Biochemist: Which surface of the target does this nanobody cover? The target is a bacterial phage gp6-like head-tail connector protein, with this sequence: MALISLEEAKTYLRVDSADEDAMISTLILSAGVLAKDVGRLPDEKWDAVNAEPTNDDGAELISLRAIFRVAVLYALGYLFEHREEADHHDLTLTLRSLLFSVREGIL

The starting nanobody is: EVQLVESGGGLVQPGRSLTLSCAASGFTIRSYSMGWYRQAPGKQRELVAAINNGLTLYADSVKGRFTISRDNAKNSIYLQMNSLRPEDTALYYCAAHTKRLNEQYWGQGTQVTVSS

Predicted starting complex, target first:
Amino acid sequence: MALISLEEAKTYLRVDSADEDAMISTLILSAGVLAKDVGRLPDEKWDAVNAEPTNDDGAELISLRAIFRVAVLYALGYLFEHREEADHHDLTLTLRSLLFSVREGIL
Amino acid sequence: EVQLVESGGGLVQPGRSLTLSCAASGFTIRSYSMGWYRQAPGKQRELVAAINNGLTLYADSVKGRFTISRDNAKNSIYLQMNSLRPEDTALYYCAAHTKRLNEQYWGQGTQVTVSS
Repeated sequence: MALISLEEAKTYLRVDSADEDAMISTLILSAGVLAKDVGRLPDEKWDAVNAEPTNDDGAELISLRAIFRVAVLYALGYLFEHREEADHHDLTLTLRSLLFSVREGIL
Repeated sequence: EVQLVESGGGLVQPGRSLTLSCAASGFTIRSYSMGWYRQAPGKQRELVAAINNGLTLYADSVKGRFTISRDNAKNSIYLQMNSLRPEDTALYYCAAHTKRLNEQYWGQGTQVTVSS
């Protein structure tokens, strides 16, 4: 997943040590899966979003990466603060708002 | 009883390849975030690769050289390690994490040594 790295996630969460690396790695993947599900992006486009950027990437893909990066970071922060909760319904509602353009086909 | 058993480690020359396997028992891996972590002597444990629902995450140091995969039918994950370097020398652990993150399972580790 090229959208965010473990080190970028740790900077975002203000975590300086490696003690939580396994947990944070799991949260990154959970955030990514949730963002994909909420955004309803076709598998081909989702695969492209998660591929390493290239100089040949078009404007649509660059915009999708930017939007999903915001969504994944938001979800990561939410899950990090609420990691013992079983249900994250409020997170899903917020992600729907963040991913509105993707869900409506504007992007 | 929950167990994660790693295998496939060994001594190899730089530039060679290894495949690590992690077999899970006592639970079904499909619902878990699974990953490979490594620890060299005197260093902290670090992420190598993780997988959940087809989405993968790699440490920058291994991108393009290592590939994590999952086989739900065999209840196993794998790490294909290509173009091995001396700095890849470490004890490699398999781990499984639940959605709640307060439940973690770790294997005993398998040693990988990359030396001339």

Structural biologist: It covers a mostly helical face, where hydrophobic side chains mix with small polar ones, along with the target's N-terminus. Every structure and outcome here is computed, with effects judged by comparing predicted interfaces, and nothing is measured. Numbering is sequential along each chain, with no antibody scheme. Each candidate is built on and compared with the best design so far, the reference.

Biochemist: If we make N52W and K99L in the nanobody, do we lose predicted affinity?

Structural biologist: Yes, it falls steeply. N52 in CDR2 rests against target L29 and V33, while K99 in CDR3 has no stable partner. The candidate has no reliable binding mode. Tryptophan may be too bulky against that helix, but the two mutations aren't separated.

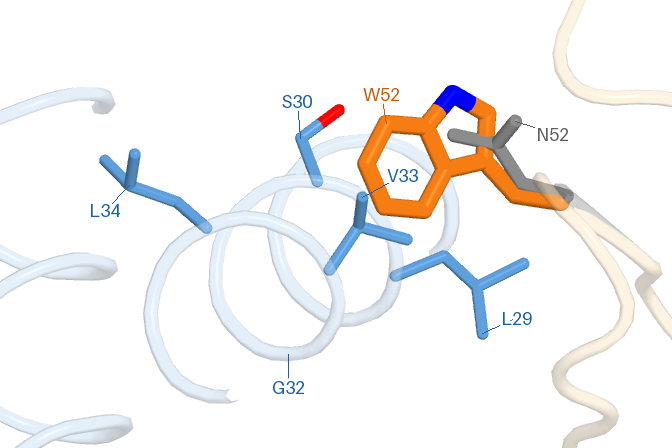
N52W is laid onto the reference pose near target L29 and V33, with the old side chain gray, the new one orange and target residues blue. In every panel, a dashed line is a polar contact in that particular model; the text follows the consensus of the predictions, so the two can differ.

Biochemist: Is the R30K, L57V candidate expected to bind worse?

Structural biologist: Yes, far worse in the prediction. R30 in CDR1 makes no lasting contact, but L57 in CDR2 lies against target S25, I28 and L29. The shorter valine may fail to reach that largely hydrophobic patch, though the new complex is too uncertain to show it.

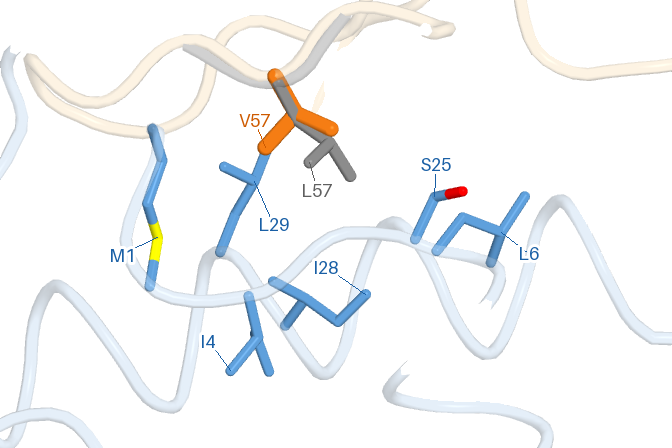
L57V is overlaid on the reference pose beside target S25, I28 and L29.

Biochemist: So if I introduce N53V and H97Q, does computed binding go down?

Structural biologist: No, it goes up. Binder position 53 only grazes target V33 either way. Q97 in CDR3 stays against target T26 but gives up histidine's hydrogen bond to it. Binder S33 now bonds to that threonine, and binder L101 reaches target R83. The exchange of partners may help, though neither mutation can be credited alone. Both carry forward.

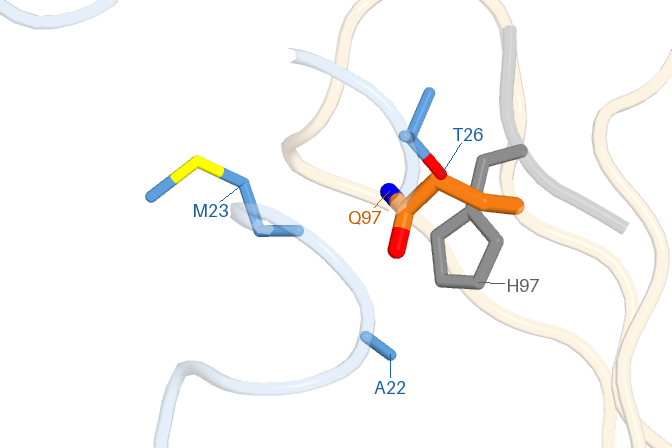
H97Q is shown with target A22, M23 and T26.

Biochemist: If we make T98N and K99L, do we lose affinity?

Structural biologist: Yes, predicted affinity falls sharply. Binder position 98 has no steady contact before or after. The new L99 settles against target M23, T26 and L27, while binder L101 loses target M23, L27 and R83. One leucine seems to displace the other, which may be a poor trade in this candidate.

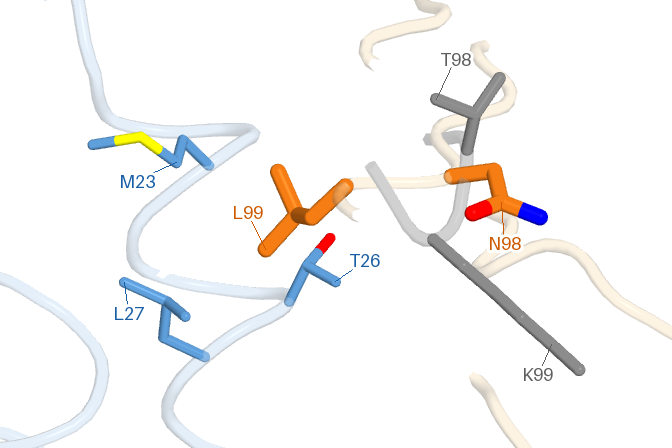
K99L and T98N appear with target M23, T26 and L27.

Biochemist: Is the A50V, L57I candidate going to bind worse?

Structural biologist: Yes, it is predicted to be much worse. Binder A50 skims target S25 and L29, beside the spot where binder L57 meets target S25 and I28. Both replacements branch close to the backbone and could crowd the helix, but there is no trustworthy pose to confirm that.

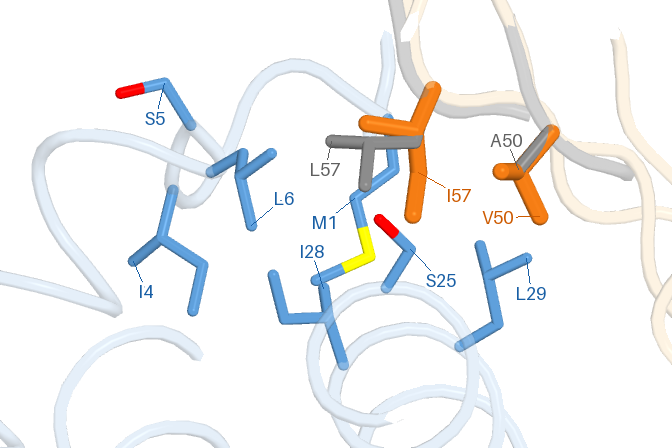
L57I and A50V are superimposed on the reference pose near target S25, I28 and L29.

Biochemist: And if I introduce L57I with L101S, does binding go down?

Structural biologist: Yes, modelled binding drops heavily, and the nanobody's placement becomes uncertain. Isoleucine reshapes the side chain facing target S25 and I28, while serine removes the hydrophobic bulk that meets target M23, L27 and R83. Either could be costly.

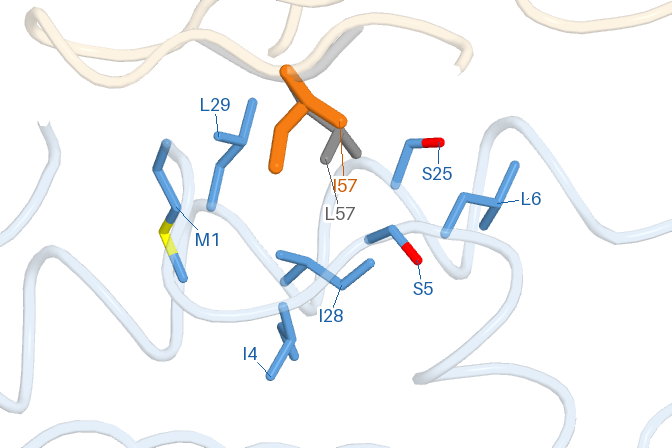
L57I is laid onto the reference pose beside target S25 and I28.

Biochemist: If we make T56M and L57F, do we lose affinity?

Structural biologist: Yes, the predicted loss is large, with no dependable complex. Binder T56 hydrogen-bonds to target M1 backbone to backbone, which methionine could in principle do too. That makes me suspect the phenylalanine, whose rigid ring may not fit against target S25 and I28.

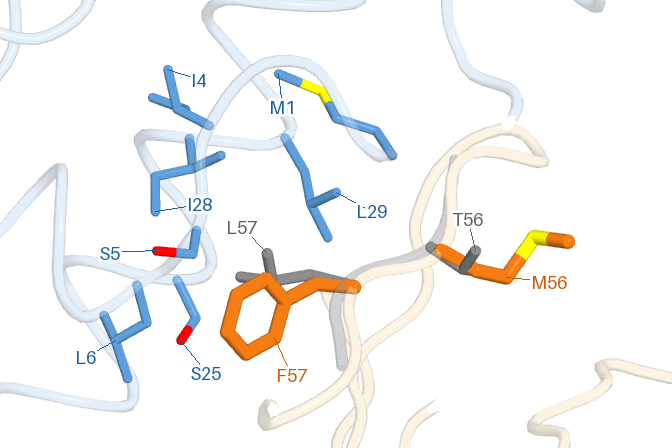
L57F and T56M are overlaid on the reference pose near target M1, S25 and I28.

Biochemist: Is the I29F, K99L candidate going to bind worse?

Structural biologist: No, it is predicted to bind far better, and becomes the reference. Where lysine has no stable contact, L99 lies on target T26 and L27, a good hydrophobic match, though binder L101 lets go of that L27. Position 29 in CDR1 has no steady target contact with either residue. It might shape the loops indirectly, but the contacts don't explain why K99L fares so differently here than with T98N.

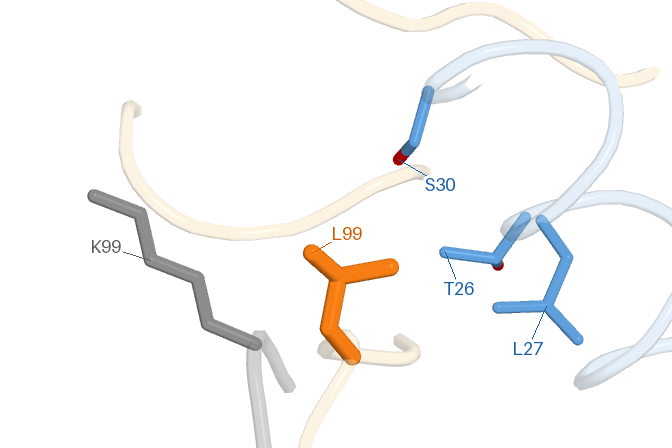
K99L is shown with target T26, L27 and S30.

Biochemist: So if I introduce L55N and L101G, does binding go down?

Structural biologist: Yes, computed binding drops a long way, and no clear pose emerges. L55 in CDR2 covers target G32, V33 and W46, a nonpolar patch that should suit asparagine poorly. Binder L101 has no steady contact in this reference, although glycine could loosen CDR3.

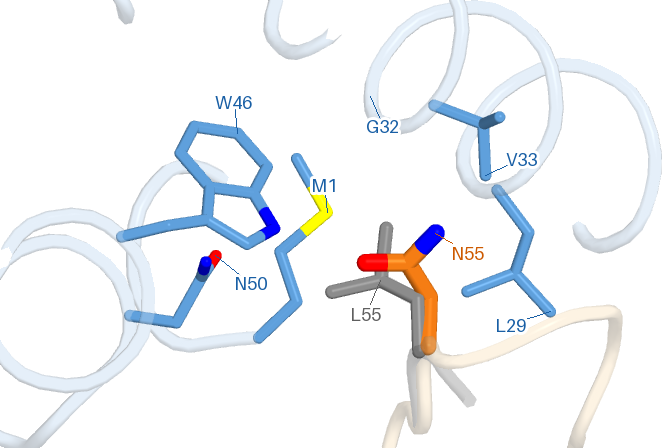
L55N is placed on the reference pose by target G32, V33 and W46.

Biochemist: If we make V53A and T98N, do we lose affinity?

Structural biologist: No, we gain predicted affinity, and both mutations join the reference. Alanine only brushes target V33, which valine rests on, and binder position 98 still has no stable partner. The gains appear elsewhere: binder L57 picks up target L29, and binder N102 touches and hydrogen-bonds to target E84. That suggests the loops settle differently. Since T98N also appears in a much poorer candidate, its effect may depend on context.

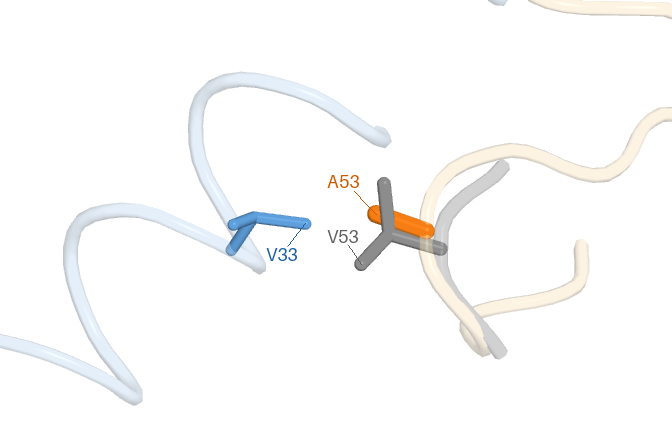
V53A appears beside target V33.

Biochemist: Is the L55Y, L57M candidate going to bind worse?

Structural biologist: Yes, far worse by prediction, with no convincing placement. Binder L55 sits on target G32, V33 and W46, and binder L57 on target S25, I28 and L29. Tyrosine and methionine both offer nonpolar surface, so shape probably matters as well as hydrophobicity.

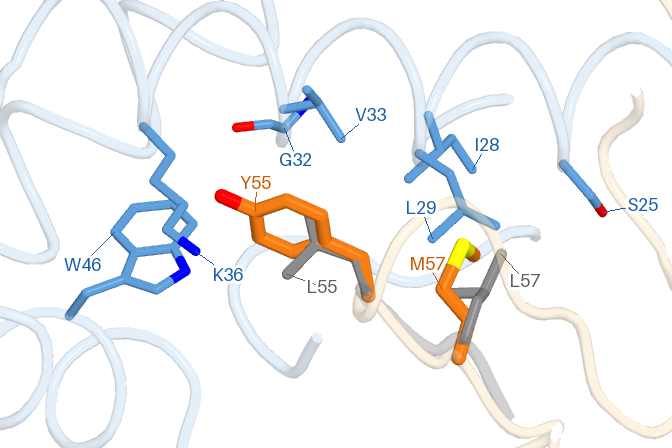
L55Y and L57M are laid onto the reference pose near target I28, L29, V33 and W46.

Biochemist: If I introduce A50M and N102Y, does binding go down?

Structural biologist: Yes, predicted binding drops steeply, and the complex is poorly defined. Methionine needs much more room than alanine beside target S25 and L29, and tyrosine is unlikely to reproduce asparagine's hydrogen-bond geometry with target E84. Either or both could be responsible.

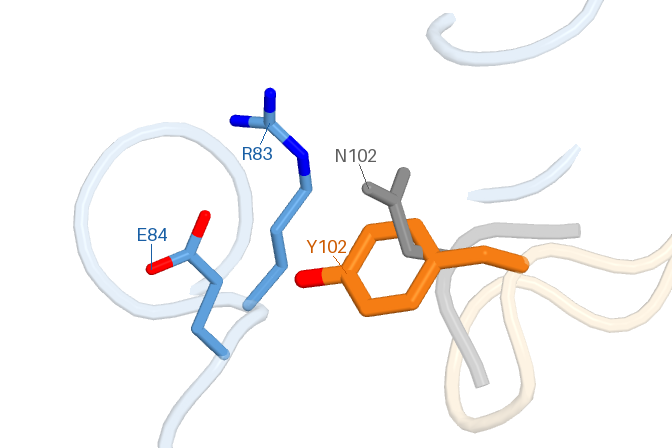
N102Y is shown with target R83 and E84.

Biochemist: If we make S33K and Q104L, do we lose affinity?

Structural biologist: Yes, modelled affinity falls greatly, leaving no reliable pose. S33 in CDR1 hydrogen-bonds to target T26, whereas binder Q104 only skims target A22 and M23. A long, charged lysine in serine's small space seems the likelier problem.

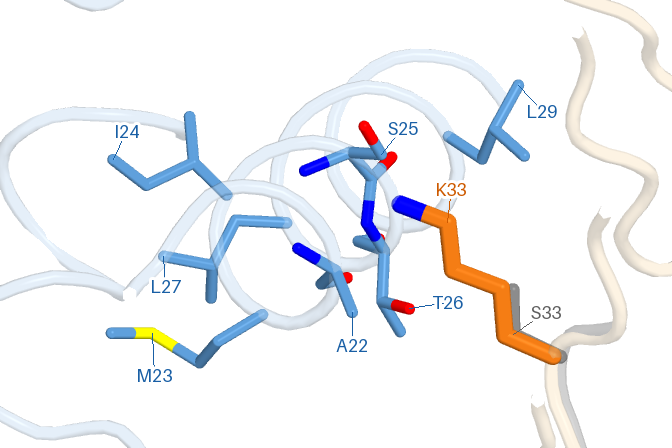
S33K is overlaid on the reference pose near target S25, T26 and L29.

Biochemist: Is the L57V, Q97H candidate going to bind worse?

Structural biologist: Yes, it is computed to be far worse, and its contacts can't be assigned. Valine again shortens the side chain on target S25, I28 and L29. Histidine replaces the glutamine lying on target M23 and T26, but the starting design docks with that histidine, so I suspect valine more.

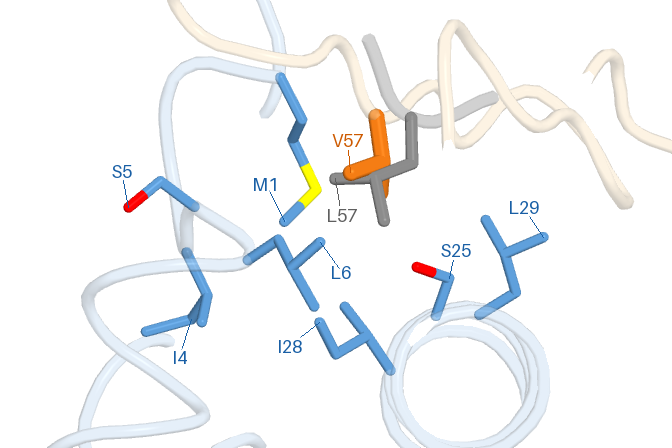
L57V appears with target S25, I28 and L29.

Biochemist: So if I introduce N52K and T56W, does binding go down?

Structural biologist: Yes, predicted binding drops, though less severely. Binder K52 keeps the contact with target L29 and adds target S30, and W56 preserves the backbone bond to target M1. However, binder L57 loses target L29, so the larger side chains may nudge CDR2 out of its close fit.

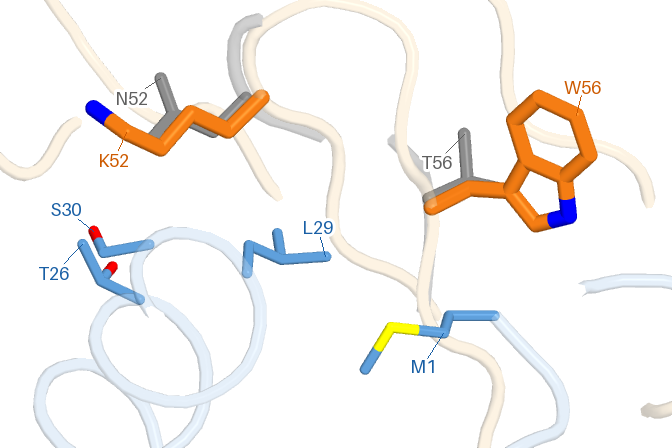
N52K and T56W are shown with target M1, L29 and S30.

Biochemist: If we make S33N and Q97N, do we lose affinity?

Structural biologist: Yes, expected affinity falls sharply. Both asparagines touch target T26, but serine's hydrogen bond to it is gone, as is glutamine's reach to target M23. Binder L55 loses target V33, binder L57 loses target L29, and binder N102 no longer bonds to target E84. New contacts with target A2, D19 and N50 suggest a shifted fit that fails to compensate.

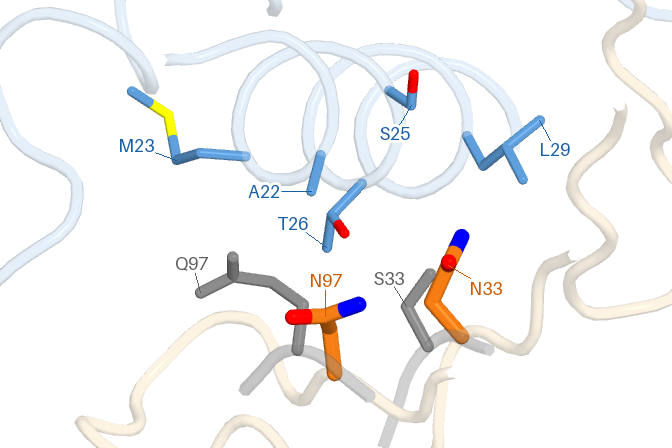
S33N and Q97N appear with target M23, T26 and L29.

Biochemist: Is the S33T, N52W candidate going to bind worse?

Structural biologist: Yes, far worse in the prediction, without a credible pose. Threonine keeps a hydroxyl for target T26 but adds a methyl, and tryptophan puts a large ring where asparagine meets target L29. Both candidates containing N52W fare badly, which fits crowding without isolating it.

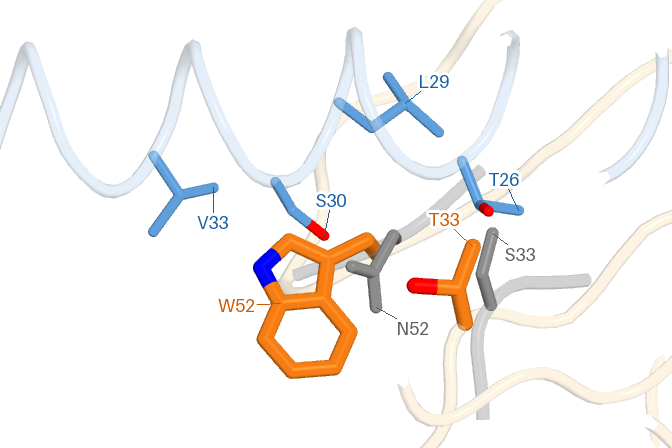
N52W and S33T are shown with target T26, L29 and V33.

Biochemist: Which design ranks highest overall?

Structural biologist: The one carrying I29F, N53A, H97Q, T98N and K99L relative to the start. It is predicted to bind far better than the starting nanobody, with a confidently modelled interface. Its sequence is: EVQLVESGGGLVQPGRSLTLSCAASGFTFRSYSMGWYRQAPGKQRELVAAINAGLTLYADSVKGRFTISRDNAKNSIYLQMNSLRPEDTALYYCAAQNLRLNEQYWGQGTQVTVSS

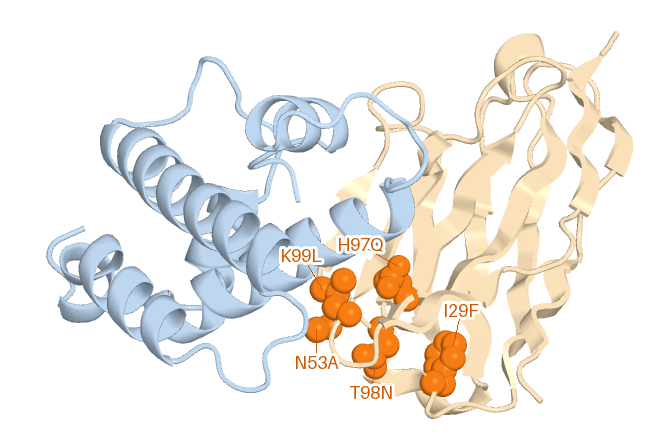
The whole final complex shows the target in pale blue and the binder in pale orange, with side chains that differ from the start as orange spheres.

Biochemist: So what does this target want from a binder?

Structural biologist: The predictions favor leucines along its helical face: binder L55 on target G32, V33 and W46, binder L57 on target S25, I28 and L29, and binder L99, when accompanied by I29F, on target T26 and L27. They also favor compact polar partners, with binder S33 bonding to target T26 and binder N102 to target E84, while binder Q97 spans target M23 and T26. Binder position 56 holds target M1 through its backbone. The framework contributes too, with Y37 and W106 on target A22 and K63 forming a salt bridge to target E52.

Because the mutations come in pairs, individual preferences remain inferences. The most consistent is to keep binder L57, since every candidate with valine, isoleucine, phenylalanine or methionine there ranks far lower. The predictions likewise favor leaving binder L55 alone and avoiding larger side chains at binder positions 33, 50 and 52.